Interviewer: What is the starting design, and how does it sit? The target is an esterase from Actinomycetes, and the binder is a 77-residue minibinder.

Target sequence: MPGVWTGDRVGYLGLSMGARYGLGVCARLGPTLKPVLGKFGLTAPDPMMEAMAASGVLRDSALGIDAPVLQHVQWDDEIFPLPGQLELFDLFPSPEKTPRARPGLHHRTRPDDEDAWCDYLVRHL

Starting binder: MTSDEIADEALALLREDAGDDLHGALFVQLPPKPDGTVEARRGDEVISVDADSEEARREALRRIVERFRELAEEARQ

Co-folded model of the target and the binder:
Amino acid sequence: MPGVWTGDRVGYLGLSMGARYGLGVCARLGPTLKPVLGKFGLTAPDPMMEAMAASGVLRDSALGIDAPVLQHVQWDDEIFPLPGQLELFDLFPSPEKTPRARPGLHHRTRPDDEDAWCDYLVRHL
Amino acid sequence: MTSDEIADEALALLREDAGDDLHGALFVQLPPKPDGTVEARRGDEVISVDADSEEARREALRRIVERFRELAEEARQ
């Protein structure tokens, strides 16, 4: 409505551990931080990763993210398997949350994945 | 809070939790700053581009994301 752009919005893109840390940051900074999070979930076959991923702190953080969120779901992720990624998605209370699922192992990123992340950020900022 | 203040606080929280391991995190400051630049931050790295239209902002953001992917790939080698 006003012709003045708002200076109170910041986009965040976090993948893998960047998504893990982003959960806490986005929960604390609330609706002013617009996240794209991906390649992360609440279960892992590696026991040290599982202990980190299944922590109550990360669940509490996800439950605090009610801003629009895009989650990049990496379907064949061998580090953070799909079930934990879907569990994470379910925790976001945001009325506007979008999963974007692509096939591939953890490190697989395609140019059109990056395009989709950018399009989402531009649309929501 | 301003977008600069939000980005600074986000970085401070990341450093508190992750230390120097920020490879998977990128802040993109949108909308543009008052001087017409769009800024992205990863750790102490800052990339600024002039973006004076929605089309320019989209292209600037695409370039910023691509540049951070290149830097992340270089760091992993």
């Amino acid at each position: 409505m006003p012709g003045v752009w708002t200076g109170d919005r910041v986009g965040y893109l976090g993948l893998s551990m960047g998504a893990r840390y982003g959960l806490g940051v986005c929960a604390r900074l609330g609706p002013t931080l617009k996240p794209v999070l991906g390649k992360f979930g609440l279960t892992a076959p590696d026991p040290m990763m599982e202990a980190m991923a299944a922590s109550g702190v990360l669940r509490d953080s996800a439950l605090g993210i009610d801003a629009p969120v895009l989650q990049h779901v990496q379907w064949d992720d061998e580090i953070f398997p799909l079930p934990g990624q879907l569990e994470l998605f379910d925790l976001f209370p945001s009325p506007e949350k979008t999963p974007r699922a692509r096939p591939g192992l953890h490190h697989r990123t395609r140019p059109d994945d990056e395009d989709a992340w950018c399009d989402y950020l531009v649309r929501h900022l | 809070m301003t977008s600069d203040e939000i980005a600074d606080e986000a970085l401070a929280l990341l450093r508190e939790d992750a230390g120097d391991d920020l490879h998977g995190a990128l802040f993109v400051q949108l909308p543009p700053k008052p001087d017409g630049t769009v800024e992205a931050r990863r750790g102490d790295e800052v990339i600024s581009v002039d973006a004076d239209s929605e089309e320019a902002r989209r292209e600037a953001l695409r370039r910023i994301v691509e540049r951070f992917r290149e830097l992340a790939e270089e760091a992993r080698q």

Designer: The structures here are computed, so every effect on binding is a prediction too, not a measurement. The binder's Gly24, Leu26 and Val28 form backbone hydrogen bonds with Leu15, Leu13 and Gly11 of a target strand. On one side, the binder's first helix lies against target Tyr21, Val25 and Leu29. On the other, its second helix covers target Cys118, while its Arg58, Arg62 and Arg69 form salt bridges with target Asp119, Asp115 and Glu114.

Interviewer: Take the binder changes Ala18 to Leu, Val28 to Tyr and Leu30 to Trp. What happens?

Designer: Ala18, in the first helix, touches target Tyr21, Val28 pairs with target Gly11, and the loop residue Leu30 meets target Leu125. Computed binding goes down, and no reliable pose emerges. All three side chains grow, so crowding is possible. The starting design remains the incumbent, the best so far.

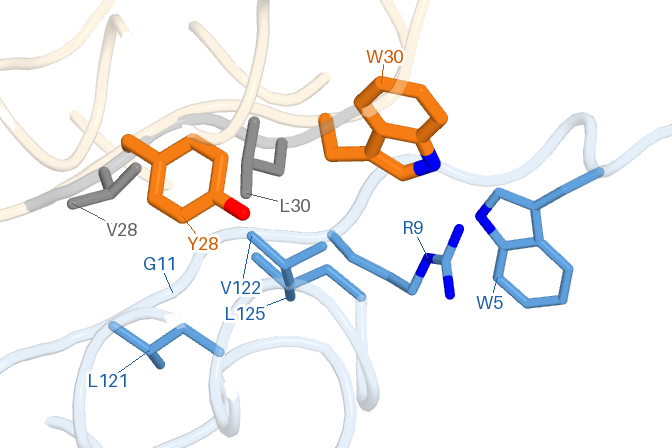
Val28 to Tyr and Leu30 to Trp near target Gly11 and Leu125, with old side chains gray, new ones orange and target residues blue. Here and below, any dashes link polar atoms that lie close in one sampled model; the text goes by what most predictions agree on, which may be fewer bonds.

Interviewer: What about Phe27 to Val with Leu30 to Tyr?

Designer: Phe27, on the pairing strand, rests against target Tyr12, and Leu30 against target Leu125. Computed binding goes up sharply, making this the incumbent. Val27 keeps its partner, while Tyr30 reaches target Val122 as well as Leu125. Valine favors strands and tyrosine offers a broader surface, so either could be responsible.

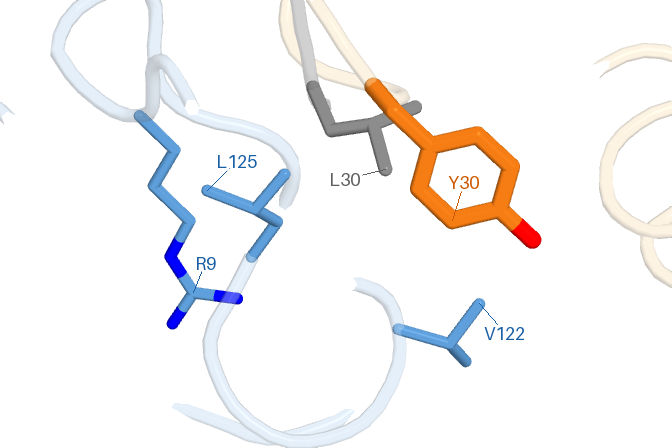
Leu30 to Tyr beside target Arg9, Val122 and Leu125.

Interviewer: And Leu26 to Arg, Pro31 to Val and Phe68 to Tyr?

Designer: Leu26 and the second helix's Phe68 share target Leu13, Phe68 also meets target Leu15, and the loop's Pro31 touches target Trp5. Computed binding drops steeply. Arg26 keeps its contacts, but Val31 and Tyr68 hold none steadily. Polar groups may suit this leucine patch poorly.

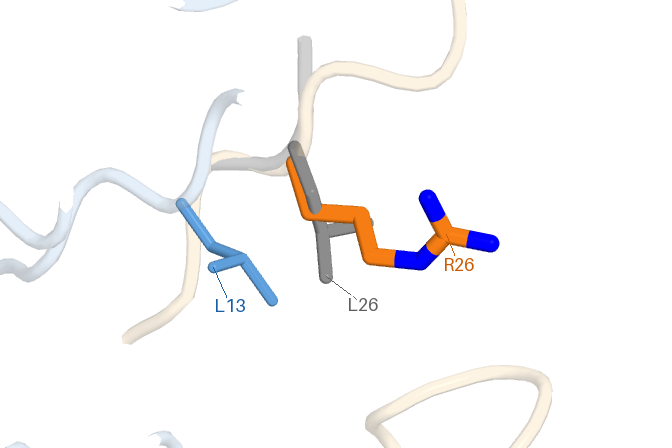
Leu26 to Arg beside target Leu13.

Interviewer: How do Leu13 to Arg and Gln29 to Ala fare?

Designer: The binder's own Leu13, in the first helix, lies against target Val25, Arg28 and Leu29, while Gln29 grazes target Arg9 and Val10. Computed binding goes far down. Arg13 loses target Leu29 and sits near the like charge of target Arg28, and Ala29 makes only glancing contact. Neither change can be blamed alone.

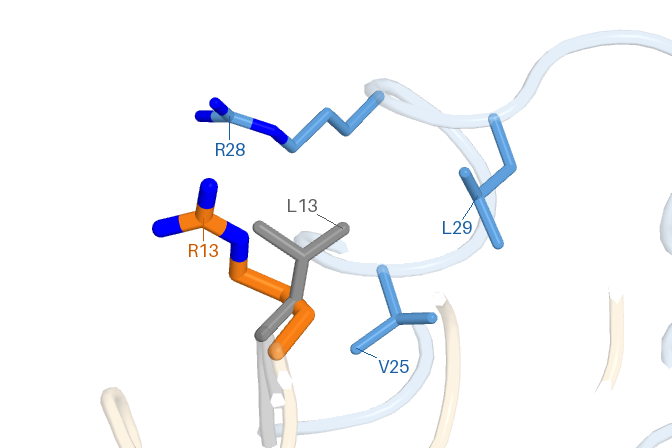
Leu13 to Arg among target Val25, Arg28 and Leu29.

Interviewer: Suppose the variant has Leu26 to Phe, Tyr30 to Phe, Lys33 to Leu and Arg57 to His.

Designer: Leu26 holds target Leu13, Tyr30 covers target Val122 and Leu125, and the other two have no steady partner. There is a large fall in computed binding, with no dependable pose. Extra bulk on the strand or the missing tyrosine hydroxyl might contribute.

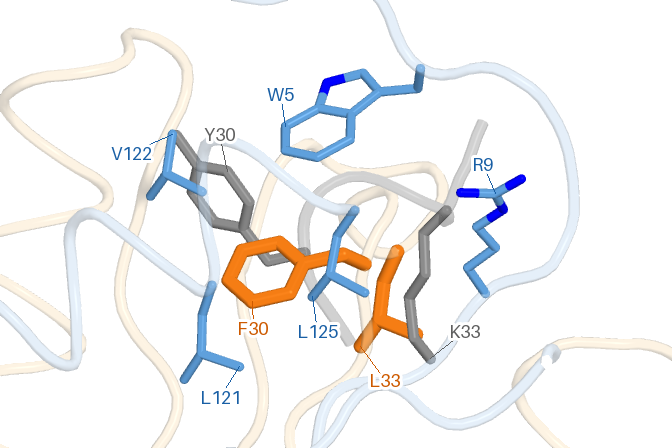
Tyr30 to Phe and Lys33 to Leu near target Trp5, Val122 and Leu125.

Interviewer: What of Tyr30 to Lys, Arg57 to Leu, Glu66 to Asp and Arg76 to Tyr?

Designer: Tyr30 covers that same nonpolar pair. In the second helix, Arg57 is free, Glu66 lies near target Glu114, and Arg76 touches target His107. Computed binding goes down. Lys30 gains hydrogen bonds to the target backbone, and Leu57 meets target Trp5 and Val122, but Tyr76 only brushes the histidine. The gains perhaps fail to replace the ring at position 30.

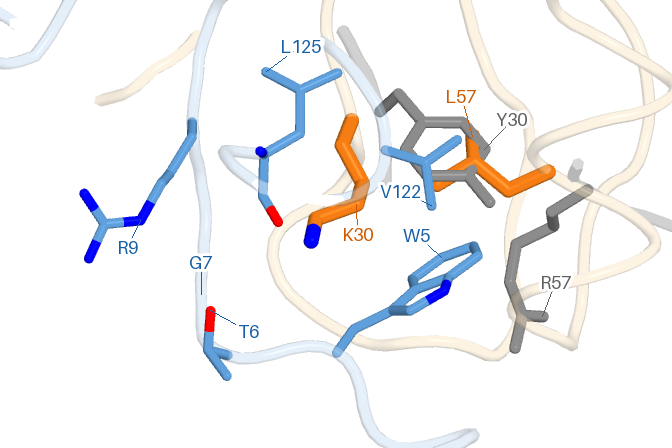
Tyr30 to Lys and Arg57 to Leu near target Trp5, Arg9, Val122 and Leu125.

Interviewer: And Ile6 to Ser, Ala25 to Val and Tyr30 to Asp?

Designer: Besides Tyr30's patch, this involves target Asp8, Val10 and Thr32, under Ile6 of the first helix, and target Tyr12, under the strand's Ala25. Computed binding goes down heavily. Val25 adds target Gly18, but Ser6 hardly reaches its neighbors, and Asp30 trades target Val122 for Arg9. Lost nonpolar contact is a likely cause.

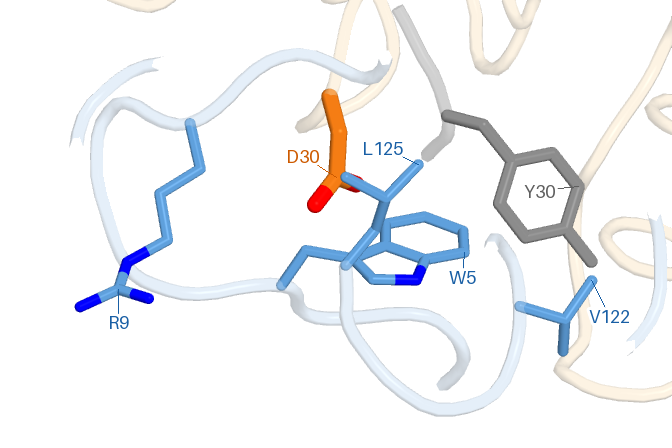
Tyr30 to Asp beside target Arg9, Val122 and Leu125.

Interviewer: What comes of Ala18 to Val, Ala25 to Gly, Leu61 to Val and Phe68 to Met?

Designer: In order, the old residues touch target Tyr21, Tyr12, Cys118, and the pair Leu13 and Leu15. Computed binding falls a long way, and the binder's placement is uncertain. Glycine may loosen the strand, and valine is generally a poorer helix former than alanine or leucine.

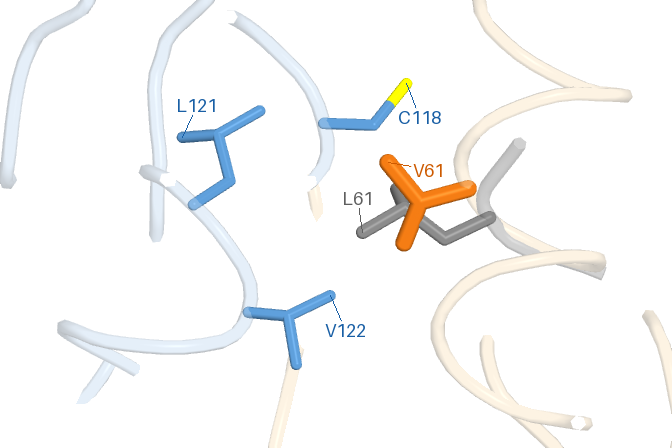
Leu61 to Val near target Cys118, Leu121 and Val122.

Interviewer: Consider Asp17 to Leu, Ala51 to Arg, Arg57 to Ala and Leu61 to Ile.

Designer: Asp17, in the first helix, forms a salt bridge with target Arg20 and touches target Tyr21. Leu61 meets target Cys118, and the others lack steady contacts. Computed binding goes down sharply. Without a trustworthy pose the cause is unclear, though isoleucine's branching near the backbone might fit poorly.

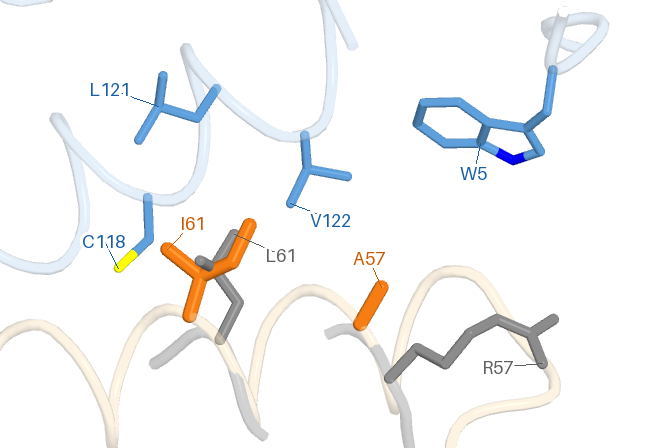
Leu61 to Ile and Arg57 to Ala near target Trp5, Cys118 and Val122.

Interviewer: How about Leu13 to Asp, Asp17 to Tyr and Asp21 to Val?

Designer: Leu13 lies on the target helix around Arg28, Asp17 pairs with target Arg20, and the loop's Asp21 hydrogen bonds to target Tyr21. Computed binding stays about level, so the incumbent stands. Asp13 forms a salt bridge with target Arg28, Tyr17 spreads over target Tyr21, Gly24 and Val25, and Val21 lets go. Gains and losses may cancel.

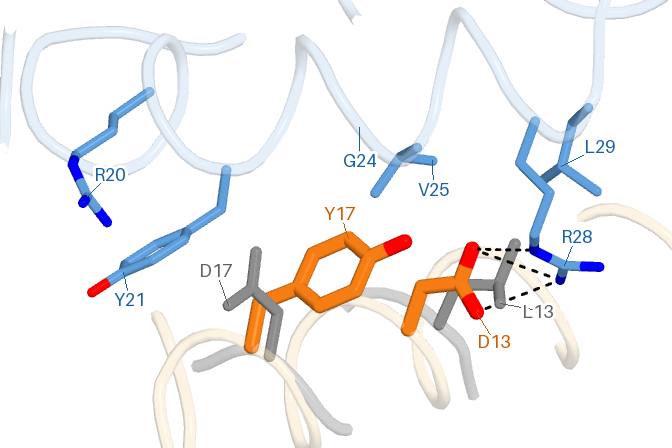
Asp17 to Tyr and Leu13 to Asp near target Arg20, Tyr21, Val25 and Arg28.

Interviewer: And Glu9 to Leu, Ala10 to Lys and Asp21 to Asn?

Designer: In the first helix, Glu9 touches target Leu29, and Ala10 skims target Val25, Leu29 and Leu33. Asp21 has its bond to target Tyr21. Computed binding goes far down, leaving no convincing pose. A long, charged lysine may not fit alanine's nonpolar niche.

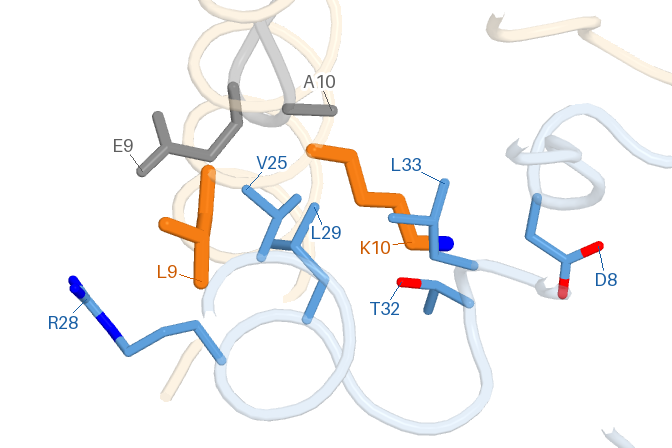
Ala10 to Lys and Glu9 to Leu, laid onto the earlier design's pose, near target Val25, Leu29 and Leu33.

Interviewer: What do Ala25 to Glu, Pro32 to Arg and Lys33 to Gly do?

Designer: Ala25 touches target Tyr12, while the two loop residues have no lasting contact. Computed binding goes down, although Glu25 keeps its partner and Arg32 hydrogen bonds to the backbone of target Leu125. The contacts don't readily explain it, but losing proline and adding glycine could slacken the loop.

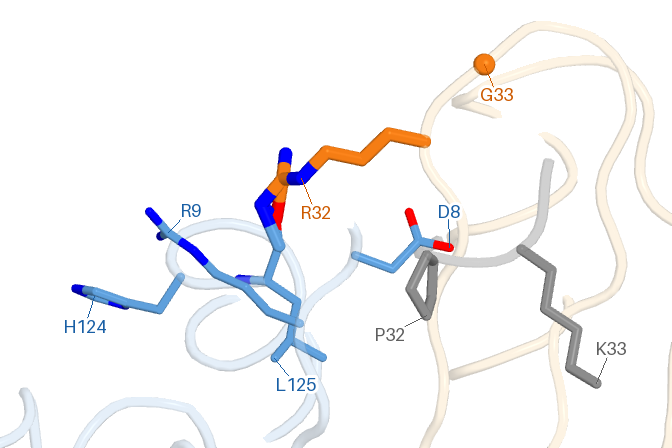
Pro32 to Arg and Lys33 to Gly near target Arg9 and Leu125, with the old binder laid onto the new pose.

Interviewer: Take Asp17 to Asn, Gly24 to Gln and Tyr30 to Phe.

Designer: Asp17 engages target Arg20 and Tyr21, Gly24 pairs with target Leu15, and Tyr30 covers target Val122 and Leu125. The drop in computed binding is large. Asn17 has no salt bridge, Gln24 loses the backbone bond, and Phe30 shifts from target Val122 toward Arg9. The entry to the strand may need glycine's small size.

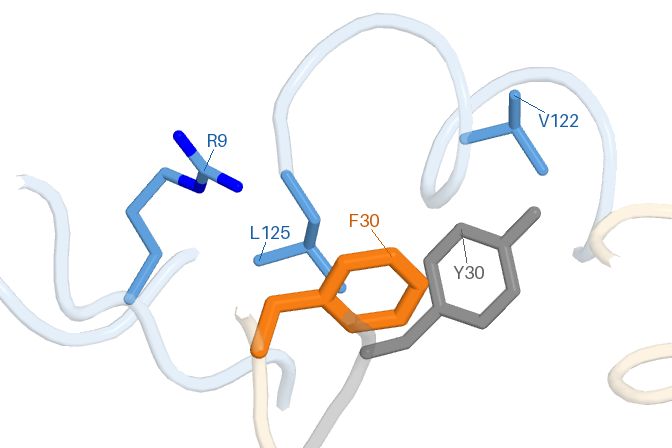
Tyr30 to Phe beside target Arg9, Val122 and Leu125.

Interviewer: What about Leu13 to Arg, Ala25 to Ser, Arg57 to Lys and Arg76 to Glu?

Designer: Leu13 touches target Val25, Arg28 and Leu29, Ala25 target Tyr12, and Arg76 target His107, while Arg57 is free. Computed binding goes up, and this variant becomes the incumbent. Ser25 hydrogen bonds to target Tyr12, and Glu76 to target Ser16, His106 and His107, which plausibly explains the gain. Lys57 stays free, and Arg13 again sits near target Arg28. Since Arg13 appears in both a loss and a gain, its own effect is unresolved.

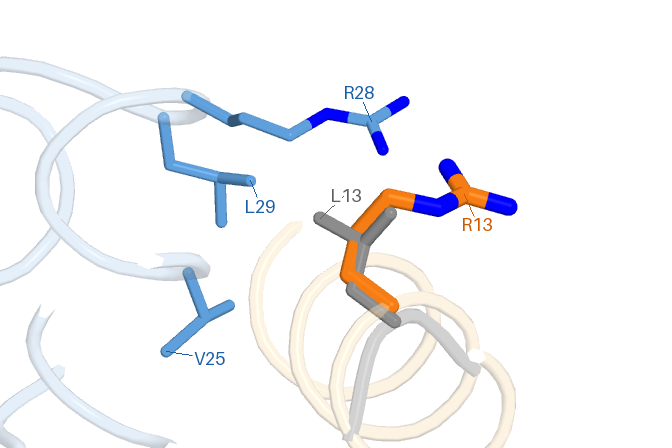
Leu13 to Arg beside target Val25, Arg28 and Leu29.

Interviewer: And Glu9 to Met, Ala18 to Ser, Pro31 to Ser and Arg69 to Lys?

Designer: Glu9 meets target Leu29, Ala18 meets target Tyr21, and Pro31 now grazes target Leu125. Arg69 touches target Thr109 and forms a salt bridge with target Glu114. Computed binding goes down steeply. Met9 and Ser18 keep their partners, Ser31 has none, and Lys69 loses the bridge. Positive charge alone may not replace arginine's reach.

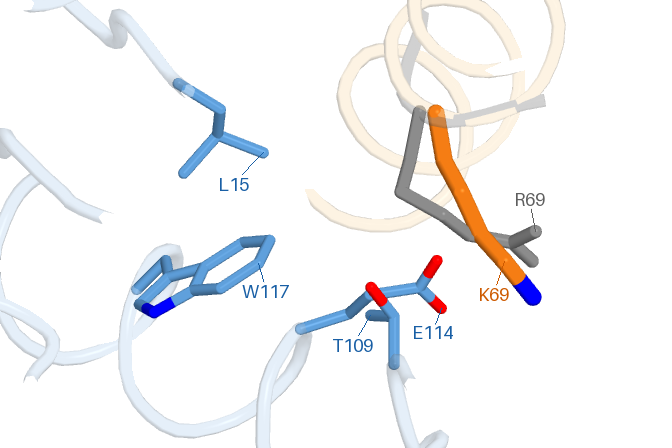
Arg69 to Lys near target Leu15, Thr109, Glu114 and Trp117.

Interviewer: How do Gly24 to Gln, Leu26 to His and Tyr30 to Phe fare?

Designer: Gly24 and Leu26 pair with target Leu15 and Leu13, and Tyr30 covers target Val122 and Leu125. Computed binding falls sharply. Both backbone bonds disappear, and Phe30 retains only target Leu125. Frayed strand pairing is a likely reason.

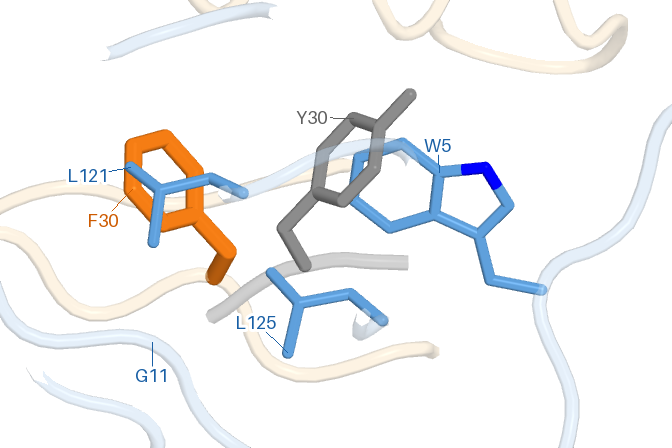
Tyr30 to Phe near target Trp5, Leu121 and Leu125, with the old binder laid onto the new pose.

Interviewer: What of Leu11 to His, Glu39 to Thr and Asp50 to Gln?

Designer: They sit in the first helix and the second and third strands, none in steady contact with the target. Computed binding goes up, giving a new incumbent. The replacements make no steady contact either, so the interface doesn't explain it. An effect on the binder's fold or charge is possible.

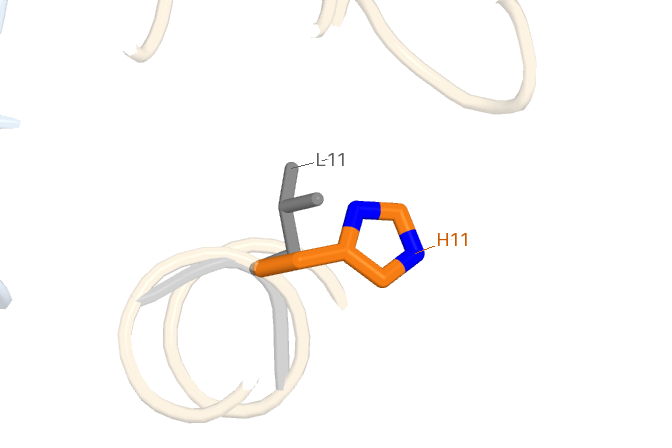
Leu11 to His, with no target residue close enough to draw.

Interviewer: And Met1 to Gln, Thr2 to His, Val28 to Gln and Glu66 to Tyr?

Designer: Met1 brushes target Asp8, Thr2 is free, Val28 pairs with and rests on target Gly11, and Glu66 lies against target Glu114. Computed binding goes far down, with no reliable placement. Losing a strand-favoring valine may be the cause, though it isn't isolated.

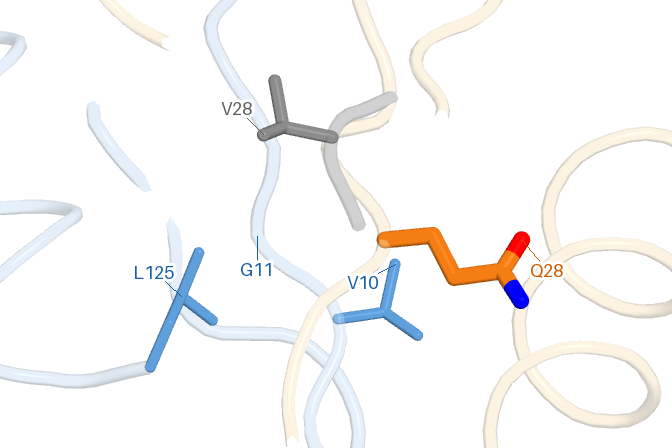
Val28 to Gln near target Val10, Gly11 and Leu125.

Interviewer: Which design comes out best overall?

Designer: The incumbent, whose computed binding is far above the start's and whose modeled interface is confident. It carries Leu11 to His, Leu13 to Arg, Ala25 to Ser, Phe27 to Val, Leu30 to Tyr, Glu39 to Thr, Asp50 to Gln, Arg57 to Lys and Arg76 to Glu.

Final binder: MTSDEIADEAHARLREDAGDDLHGSLVVQYPPKPDGTVTARRGDEVISVQADSEEAKREALRRIVERFRELAEEAEQ

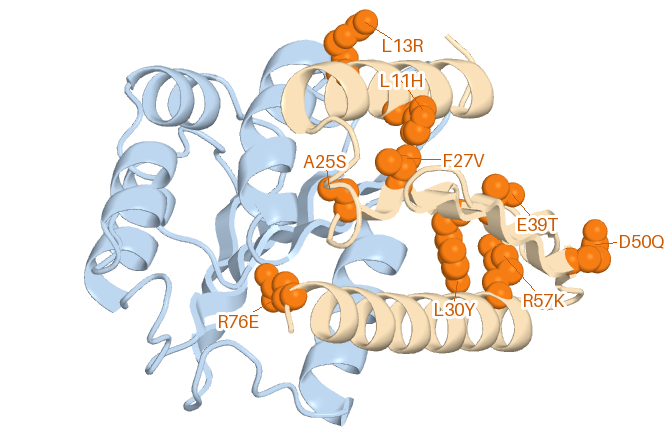
The whole final complex, with the target pale blue, the binder pale orange and side chains that differ from the start as orange spheres.

Interviewer: So what does this target want from a binder?

Designer: The changes come in groups, so preferences at single positions are inferences. The predictions favor an intact strand pairing through binder Gly24, Leu26 and Val28, with Ser25 and Val27 offering a hydroxyl and a compact side chain to target Tyr12. They favor Tyr30 against target Val122, and nonpolar support from binder Ile6, a small Ala10, Leu14, Leu61, Val65 and Phe68. Along the second helix, they favor arginines at 58, 62 and 69 facing the target's acidic residues, and Glu76 hydrogen bonding to target Ser16, His106 and His107.

They disfavor variants that enlarge Gly24 or Ala10, put polar or bulky groups at 26 or 28, replace Tyr30 even with phenylalanine, or shorten Arg69 to lysine. Added contacts alone don't ensure better predicted binding, so preserving the paired strand and its nonpolar surroundings comes first.